The starting design is an antibody Fv modelled against the terminase small subunit. Every structure and effect described here is predicted, and no binding measurements are involved.

Target: MPMLDGLEDAGRIVGRQEQATQKLIKGFMEGREPNAIAAFICESMISLAQNIDAQNAKGREISRNMTSLLGYVQQLQSIYEDSPDDGDDELAELVKDSKA

Starting design: VH: QVQLQESGPGLVKPSETLSLTCTVSGFSVSFFDWHWVRQAPGKGLEWLGVIDLKRKTNYNTPFTSRLTISVDTSKNQFSLKLSSVTAADTAVYYCAREMKHFFGHWGQGTLVTVSS VL: EIVLTQSPDFQSVTPKEKVTITCRASQSVGKRLHWYQQKPDQSPKLLIKHASTLESGIPSRFSGSGSGTDFTLTINSLEAEDAATYYCQQNNGLPVTFGQGTKLEIK

The predicted pose of the binder on its target:
Amino acid sequence: MPMLDGLEDAGRIVGRQEQATQKLIKGFMEGREPNAIAAFICESMISLAQNIDAQNAKGREISRNMTSLLGYVQQLQSIYEDSPDDGDDELAELVKDSKA
Amino acid sequence: QVQLQESGPGLVKPSETLSLTCTVSGFSVSFFDWHWVRQAPGKGLEWLGVIDLKRKTNYNTPFTSRLTISVDTSKNQFSLKLSSVTAADTAVYYCAREMKHFFGHWGQGTLVTVSS
Amino acid sequence: EIVLTQSPDFQSVTPKEKVTITCRASQSVGKRLHWYQQKPDQSPKLLIKHASTLESGIPSRFSGSGSGTDFTLTINSLEAEDAATYYCQQNNGLPVTFGQGTKLEIK
Repeated sequence: MPMLDGLEDAGRIVGRQEQATQKLIKGFMEGREPNAIAAFICESMISLAQNIDAQNAKGREISRNMTSLLGYVQQLQSIYEDSPDDGDDELAELVKDSKA
Repeated sequence: QVQLQESGPGLVKPSETLSLTCTVSGFSVSFFDWHWVRQAPGKGLEWLGVIDLKRKTNYNTPFTSRLTISVDTSKNQFSLKLSSVTAADTAVYYCAREMKHFFGHWGQGTLVTVSS
Repeated sequence: EIVLTQSPDFQSVTPKEKVTITCRASQSVGKRLHWYQQKPDQSPKLLIKHASTLESGIPSRFSGSGSGTDFTLTINSLEAEDAATYYCQQNNGLPVTFGQGTKLEIK
């Protein structure tokens, strides 16, 4: 199967779960200040996504690894639970649009 | 805290290639869109281009044939190469991190002079 | 390409006065217009994001307004430290563009 556009680093092909995980990290972190714990969790999420892609390529079950990945997502959300996204005007636009 | 630092030669000869590196600290270069912006002495800000998390690039029209932006994840860096430089390419060069369409983090800037 | 035109290009201002800088876009950018301050020999510093949202750590005397094509940066009571060049920037469409800049000096 041909691989979709992915990050090439030292010539490797980035799998679908890794690509999705990078997009999630970008979207979540784009309006937030990173810290060391968030950076560690994001790198751990990427390592797990790569393992999921490798297991998928071998036709193996991935449900346990997906549960672990979702756990990391929850930990990342917990770090920022009281630190809302830095894009306040984006939320204000959504509220204004819904009232129109 | 995310910090950006430009590095590279301060003097480049005409017709050669200007090569700069932005070193990112505090977070992985792999997760954001990274920009280059320059400013000629006494002039305004000029956007050069961007590289996104998929390593897709978009360059400002005057630079499409001369500009290359790339990422090195092992060094947590992204880089600029501008070929066939002239005196008009003399400028302070900045790297910047995009945050929801604005540039929230900037490097300190590095002056590159193109002179014989 | 979306052209941003700032007005004025230059203004000499007495401390404590109100300053208004405008930025007009050649086509709509929604609220994806941002304002930066640049002092001599320094990097640009974000002041206002998304037309009107004040960046954390920026004094409340700075404010922004507008949407679409017409935008305004206001400094309500000018301080001596506000002498700088100010740029608007859009990122609603590629290429990213900046206004030509507005230089403020203290009388």

Binder residues carry H: (heavy chain) or L: (light chain), and unprefixed residues are the target's. Numbering is sequential along each chain and follows no antibody scheme.

The heavy chain sits across a helix-loop-helix stretch of the target. In CDR-H1, H:Phe27, H:Phe31 and H:Phe32 cover a largely nonpolar patch that includes Ile25, Met29, Cys42 and Ile46, while H:Asp33 pairs with Lys26. CDR-H2 lies by Gln22, CDR-H3 follows the loop between the helices, and the light chain reaches Asp86. This is the first working design.

## Mutant 1: H:R55G

H:Arg55, in CDR-H2, rests on Leu7 and forms a salt bridge with Asp9. Relative to the working design, H:R55G is predicted to bind about the same. Glycine keeps neither contact, which suggests that they contribute little. The edit is not kept.

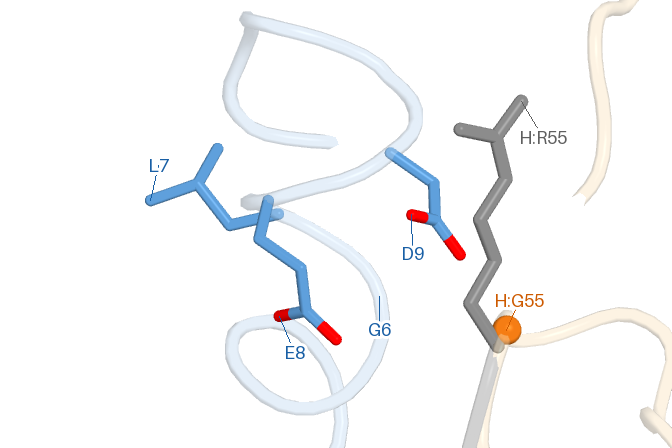
H:R55G near Leu7 and Asp9, with the old side chain gray, the new residue orange and target residues blue. Here and below, any dashes link polar atoms that lie close in one sampled model; the text counts only contacts that most of the models share.

## Mutant 2: H:F31L/H:M99K

H:Phe31 lies against Ile25, Cys42, Glu43 and Ile46, while H:Met99 in CDR-H3 only grazes Glu30, Gly31 and Arg32. The change to leucine and lysine, respectively, badly hurts predicted binding. The mutant cannot be placed reliably on the target. Lost aromatic surface, the added charge or both could be responsible, and neither edit is kept.

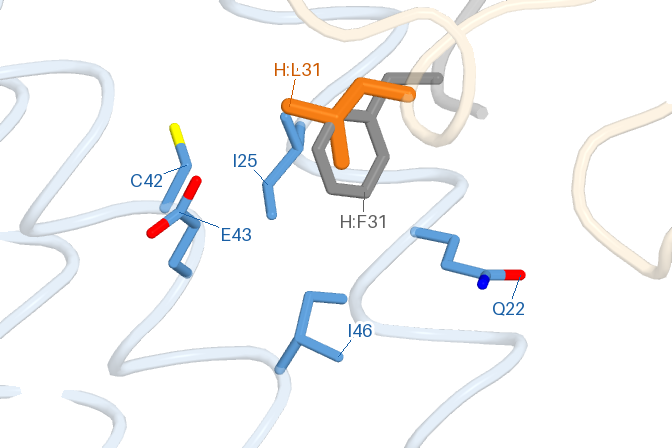
H:F31L among Ile25, Cys42, Glu43 and Ile46.

## Mutant 3: H:F27V

The ring of H:Phe27 sits among Met29, Pro34, Ala39 and Cys42. If it becomes valine, the binder is expected to bind far worse. No dependable binding geometry emerges. Valine is also hydrophobic, but is probably too short to fill this space. Phenylalanine stays.

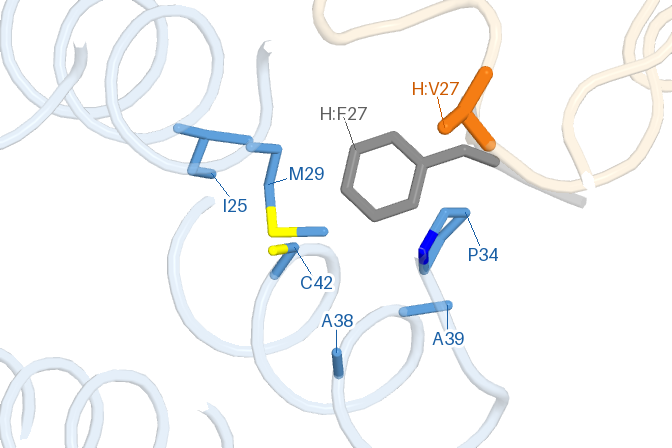
H:F27V with Met29, Pro34, Ala39 and Cys42.

## Mutant 4: H:F31D

Aspartate replaces H:Phe31, the ring touching Ile25, Cys42, Glu43 and Ile46. Computed affinity is far lower than for the working design, and the binder's position becomes uncertain. The edit likely strips away nonpolar packing while pressing a negative charge toward Glu43. It is set aside.

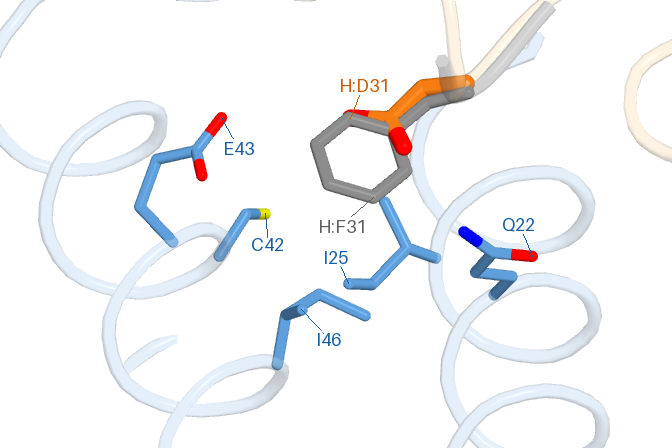
H:F31D laid onto the working design's pose, beside Ile25, Cys42, Glu43 and Ile46.

## Mutant 5: H:S30D

H:Ser30, in CDR-H1, has no consistent target partner. Grafting H:S30D onto the working design leaves its modelled grip about unchanged. Aspartate finds no partner either, which may explain the tolerance. Elsewhere, H:Arg97 gains a hydrogen bond to the Arg32 backbone and H:Phe31 loses touch with Cys42. The edit is not adopted.

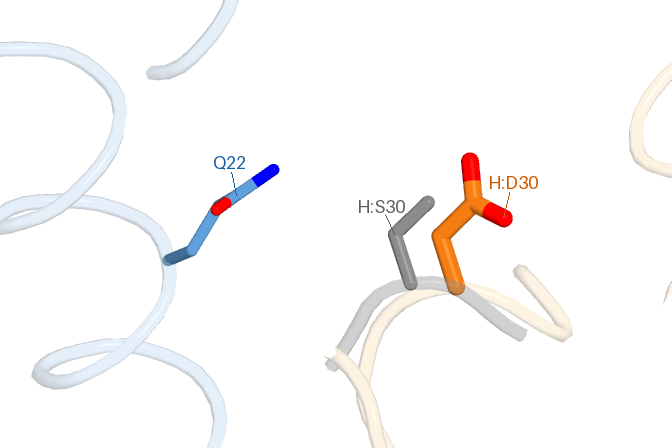
H:S30D shown with Gln22.

## Mutant 6: H:L53Y

H:Leu53, in CDR-H2, leans on Gln22 and Lys26. Per the model, tyrosine here probably boosts affinity. It keeps both contacts and adds Lys23. A broad ring plausibly covers the methylene groups of these long polar side chains better than leucine does. H:L53Y enters the working design.

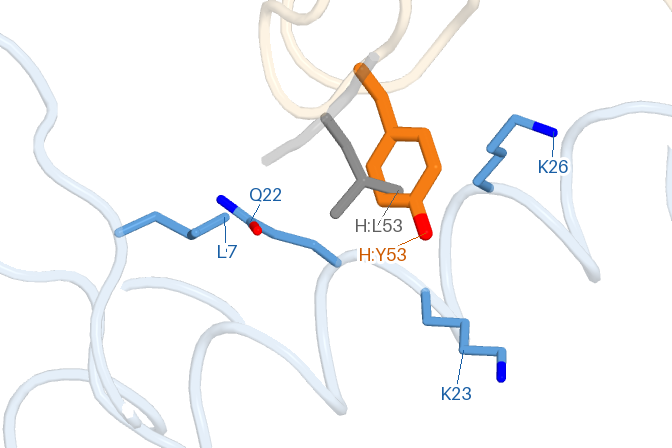
H:L53Y beside Gln22, Lys23 and Lys26.

## Mutant 7: L:L94Y

L:Leu94, in CDR-L3, makes no lasting contact with the target. Relative to the working design, L:L94Y is predicted to bind about equally well. The binder shifts, and tyrosine meets Lys99. That residue is near the target's C-terminus, where mobility may make a contact worth little. Leucine stays.

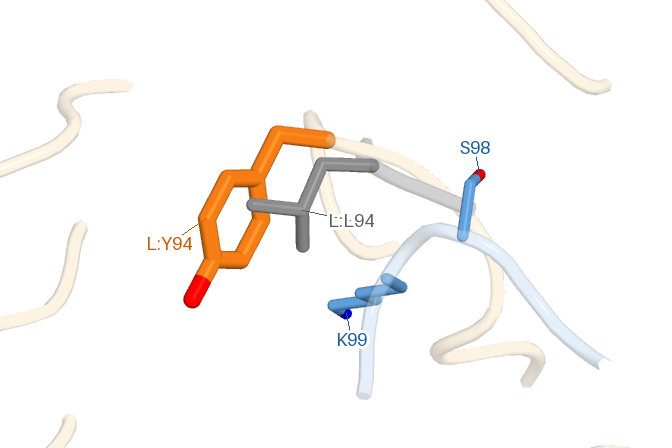
L:L94Y near Ser98 and Lys99.

## Mutant 8: L:R32N

L:Arg32, in CDR-L1, has no stable partner on the target. The change to asparagine is roughly neutral for predicted binding. The pose moves and H:Arg97 gains a hydrogen bond to the backbone of the target's Arg32, but asparagine remains unengaged, so this position seems peripheral. The working design is unchanged.

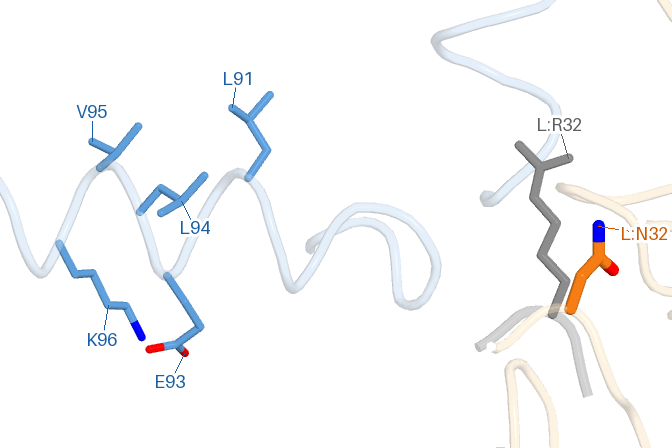
L:R32N with the target stretch from Leu91 to Lys96.

## Mutant 9: H:S30K

Lysine replaces the unpartnered H:Ser30. With this edit, the binder is expected to bind the target better. H:Lys30 forms a salt bridge with Glu43, and H:Phe32 and H:Asp33 settle against Lys26. H:Glu98 no longer sits close to the like-charged Glu30, though H:Arg97 loses its hydrogen bond to the Met29 backbone. The gain could stem from these surrounding adjustments as much as from the new bridge. H:S30K is carried forward.

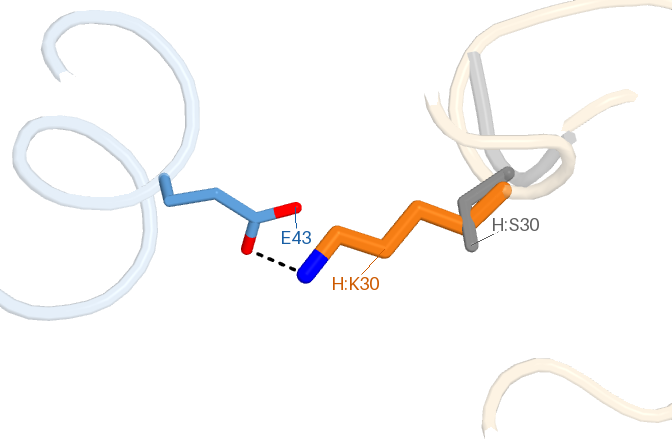
H:S30K beside Glu43.

## Mutant 10: H:K30R/H:F32L

H:Lys30 pairs with Glu43, and H:Phe32 touches Lys26, Met29 and Glu30. With arginine and leucine in their places, computed affinity is higher than for the working design. H:Arg30 keeps the salt bridge, and H:Leu32 retains Met29 and Glu30. H:Arg97 now hydrogen-bonds to the backbones of Met29, Glu30 and Arg32, while H:Asp33 loses its packing against Lys26 and H:Lys100 loses a backbone hydrogen bond to Glu30.

The smaller leucine may let CDR-H3 seat more snugly, but the two edits cannot be credited separately. Both join the working design.

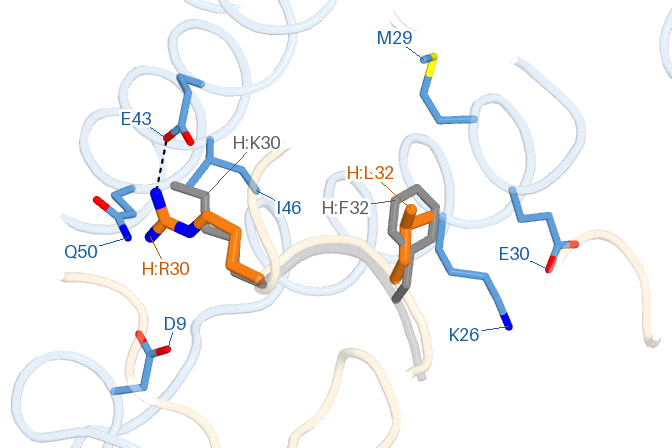
H:K30R/H:F32L with Lys26, Met29, Glu30 and Glu43.

## Mutant 11: H:R55G

In the present working design, H:Arg55 has no persistent target contact. Grafting H:R55G onto it leaves the modelled grip much as it is. Glycine is likewise unengaged, consistent with a dispensable side chain. At Asp86, both the packing of L:Lys49 and the close approach of L:Glu55 disappear. Arginine stays.

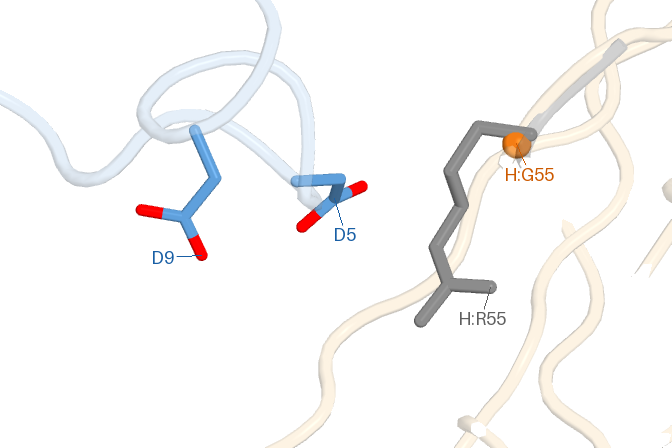
H:R55G shown with Asp5 and Asp9.

## Mutant 12: H:Y53F

H:Tyr53 covers Gln22, Lys23 and Lys26, and phenylalanine removes only its hydroxyl. Per the model, this probably does not alter affinity. All three contacts remain, pointing to the ring as the useful part. Tyrosine is retained.

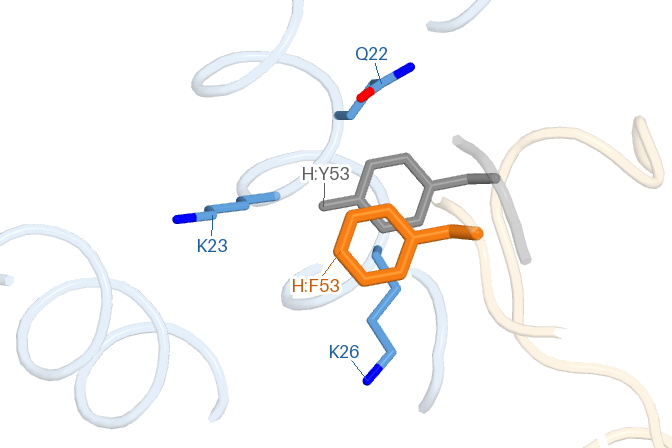
H:Y53F against Gln22, Lys23 and Lys26.

## Mutant 13: H:H105R

H:His105, in CDR-H3, hydrogen-bonds to Glu33. H:H105R is predicted to bind about as well as the working design. Arginine makes a salt bridge with Glu33, H:Ser28 gains a hydrogen bond to Glu43, and L:Glu55 is no longer close to Asp86. The cost of drawing charges out of water may offset the new pairing. Histidine stays.

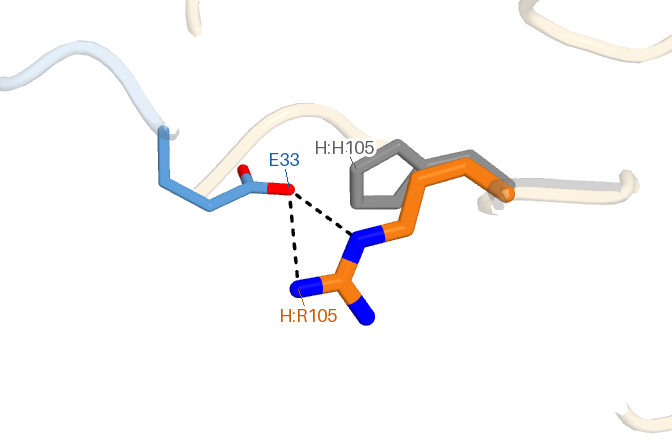
H:H105R beside Glu33.

## Mutant 14: H:Y53Q

Glutamine replaces the H:Tyr53 ring that spans Gln22, Lys23 and Lys26. The change hurts predicted binding. Glutamine touches and hydrogen-bonds to Lys26 but gives up the other two residues. A polar bond apparently cannot replace the broad coverage that either aromatic ring provides. The edit is dropped.

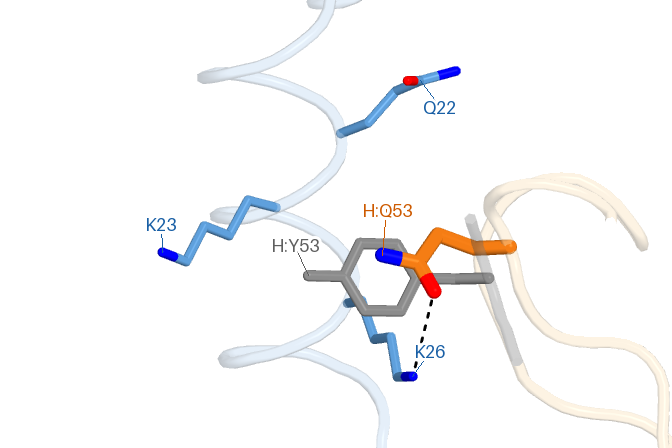
H:Y53Q with Gln22, Lys23 and Lys26.

## Mutant 15: H:R30W/H:R55M

H:Arg30 pairs with Glu43, while H:Arg55 has no regular partner. If they become tryptophan and methionine, the binder is expected to bind worse. H:Trp30 loses the salt bridge but contacts Leu7, Val14, Glu18, Gln22 and Ile46, with a hydrogen bond to Glu18. It and H:Tyr53 each gain a backbone hydrogen bond to Gln22, while H:Met55 just brushes Asp5, Gly6 and Leu7.

These added contacts do not explain the decline, and neither edit is tested alone. Both are dropped.

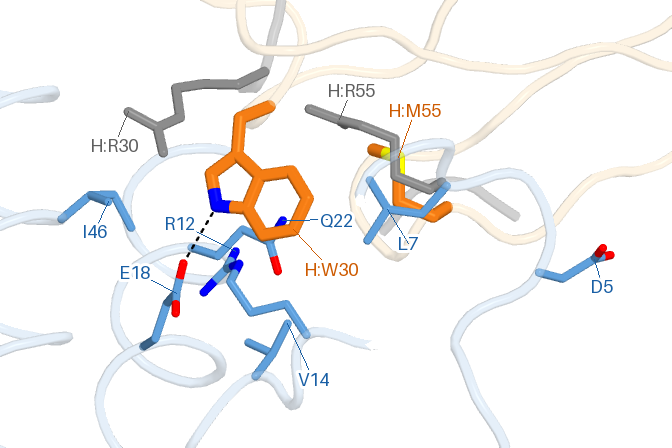
H:R30W/H:R55M with Asp5, Leu7, Val14, Glu18, Gln22 and Ile46.

## Mutant 16: H:G26F/H:R97E

H:Gly26, in CDR-H1, skims Pro34. H:Arg97 bonds to the backbones of Met29, Glu30 and Arg32 and forms a salt bridge with Glu33. With phenylalanine and glutamate in their places, computed affinity is far lower than for the working design.

H:Phe26 still only skims Pro34, and H:Glu97 holds no target contact. Other CDR-H3 residues gain contacts with Glu30, Arg32 and Glu33, while L:Lys49 lets go of Asp86. The charge reversal is a plausible cause, since glutamate cannot donate hydrogen bonds to backbone carbonyls and would repel Glu33, but replacing glycine could also strain CDR-H1. Neither edit is kept.

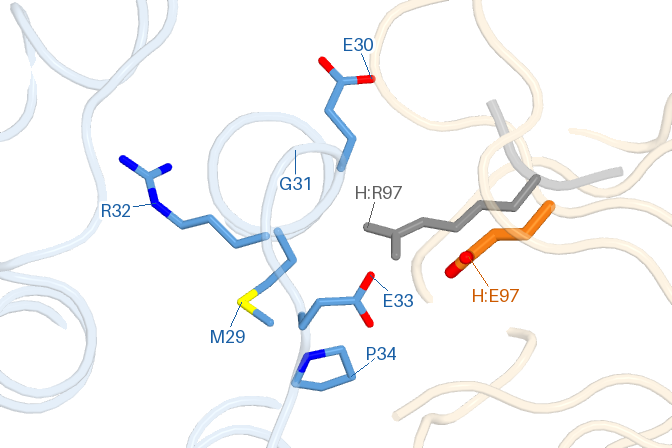
H:R97E beside the target segment from Met29 to Pro34.

## Mutant 17: H:D33Y

H:Asp33, in CDR-H1, forms a salt bridge with Lys26. Grafting H:D33Y onto the working design greatly loosens its modelled grip. No trustworthy arrangement of the complex is found. Loss of the charge pair, crowding by the larger ring or both may be the cause. Aspartate stays.

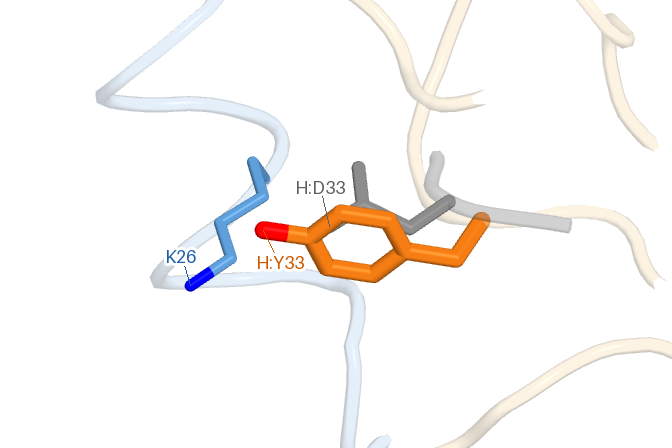
H:D33Y beside Lys26.

## Mutant 18: H:R30D

Aspartate reverses the charge of H:Arg30, the partner of Glu43. Per the model, this probably leaves affinity about the same. H:Asp30 has no lasting target contact, so the salt bridge appears dispensable in this background. That cautions against crediting the earlier H:S30K gain to the bridge alone. Arginine is retained.

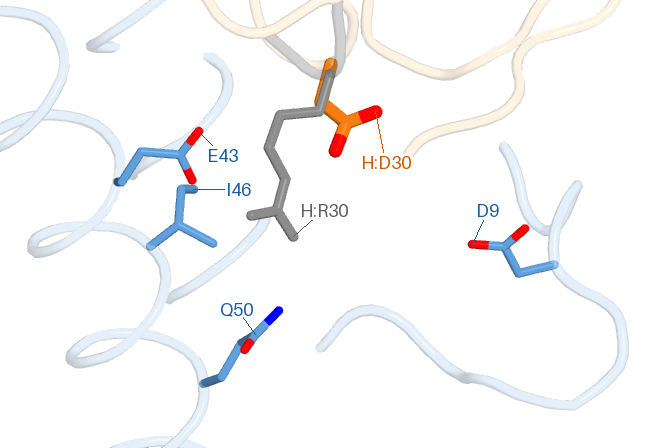
H:R30D with Glu43, Ile46 and Gln50.

## The final design and what the target favors

The best design carries H:S30R/H:F32L/H:L53Y. It is predicted to bind far better than the starting design, and its interface is modelled with confidence.

Final design: VH: QVQLQESGPGLVKPSETLSLTCTVSGFSVRFLDWHWVRQAPGKGLEWLGVIDYKRKTNYNTPFTSRLTISVDTSKNQFSLKLSSVTAADTAVYYCAREMKHFFGHWGQGTLVTVSS VL: EIVLTQSPDFQSVTPKEKVTITCRASQSVGKRLHWYQQKPDQSPKLLIKHASTLESGIPSRFSGSGSGTDFTLTINSLEAEDAATYYCQQNNGLPVTFGQGTKLEIK

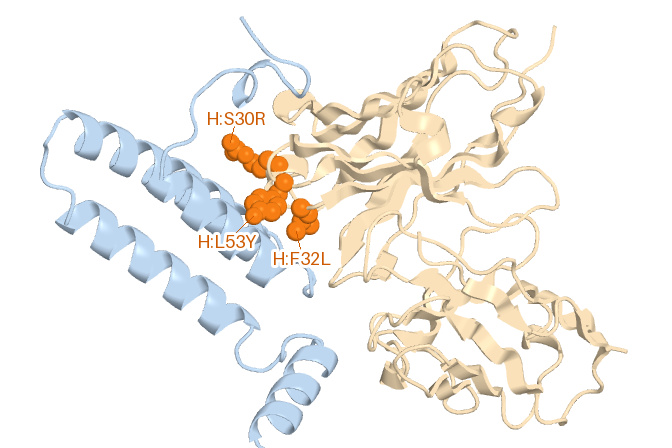
The final complex, with the target pale blue, the binder pale orange and the side chains that differ from the start as orange spheres.

The predictions favor a heavy-chain interface built on large hydrophobic rings: H:Phe27 against Met29, Pro34, Ala39 and Cys42, and H:Phe31 against Ile25, Cys42 and Ile46. They also favor an aromatic residue at H:53, either tyrosine or phenylalanine, lying across Gln22, Lys23 and Lys26.

Around this core, the favored polar partners are a small acidic residue at H:33 for Lys26 and probably arginine at H:97 for Glu33 and the nearby backbone. Leucine suits H:32, although the evidence there and at H:97 comes only from paired edits. H:30 accepts either charge in the final background, and the single edits tried at H:55, H:105, L:32 and L:94 make little predicted difference.

The predictions argue against a short side chain at H:27, an acid at H:31, a bulky ring at H:33 and trading the H:53 ring for a flexible polar group. They also disfavor the pairs H:F31L/H:M99K, H:R30W/H:R55M and H:G26F/H:R97E. Extra contacts at the rim do not reliably improve computed binding, so preserving the aromatic core and its neighboring polar anchors comes first.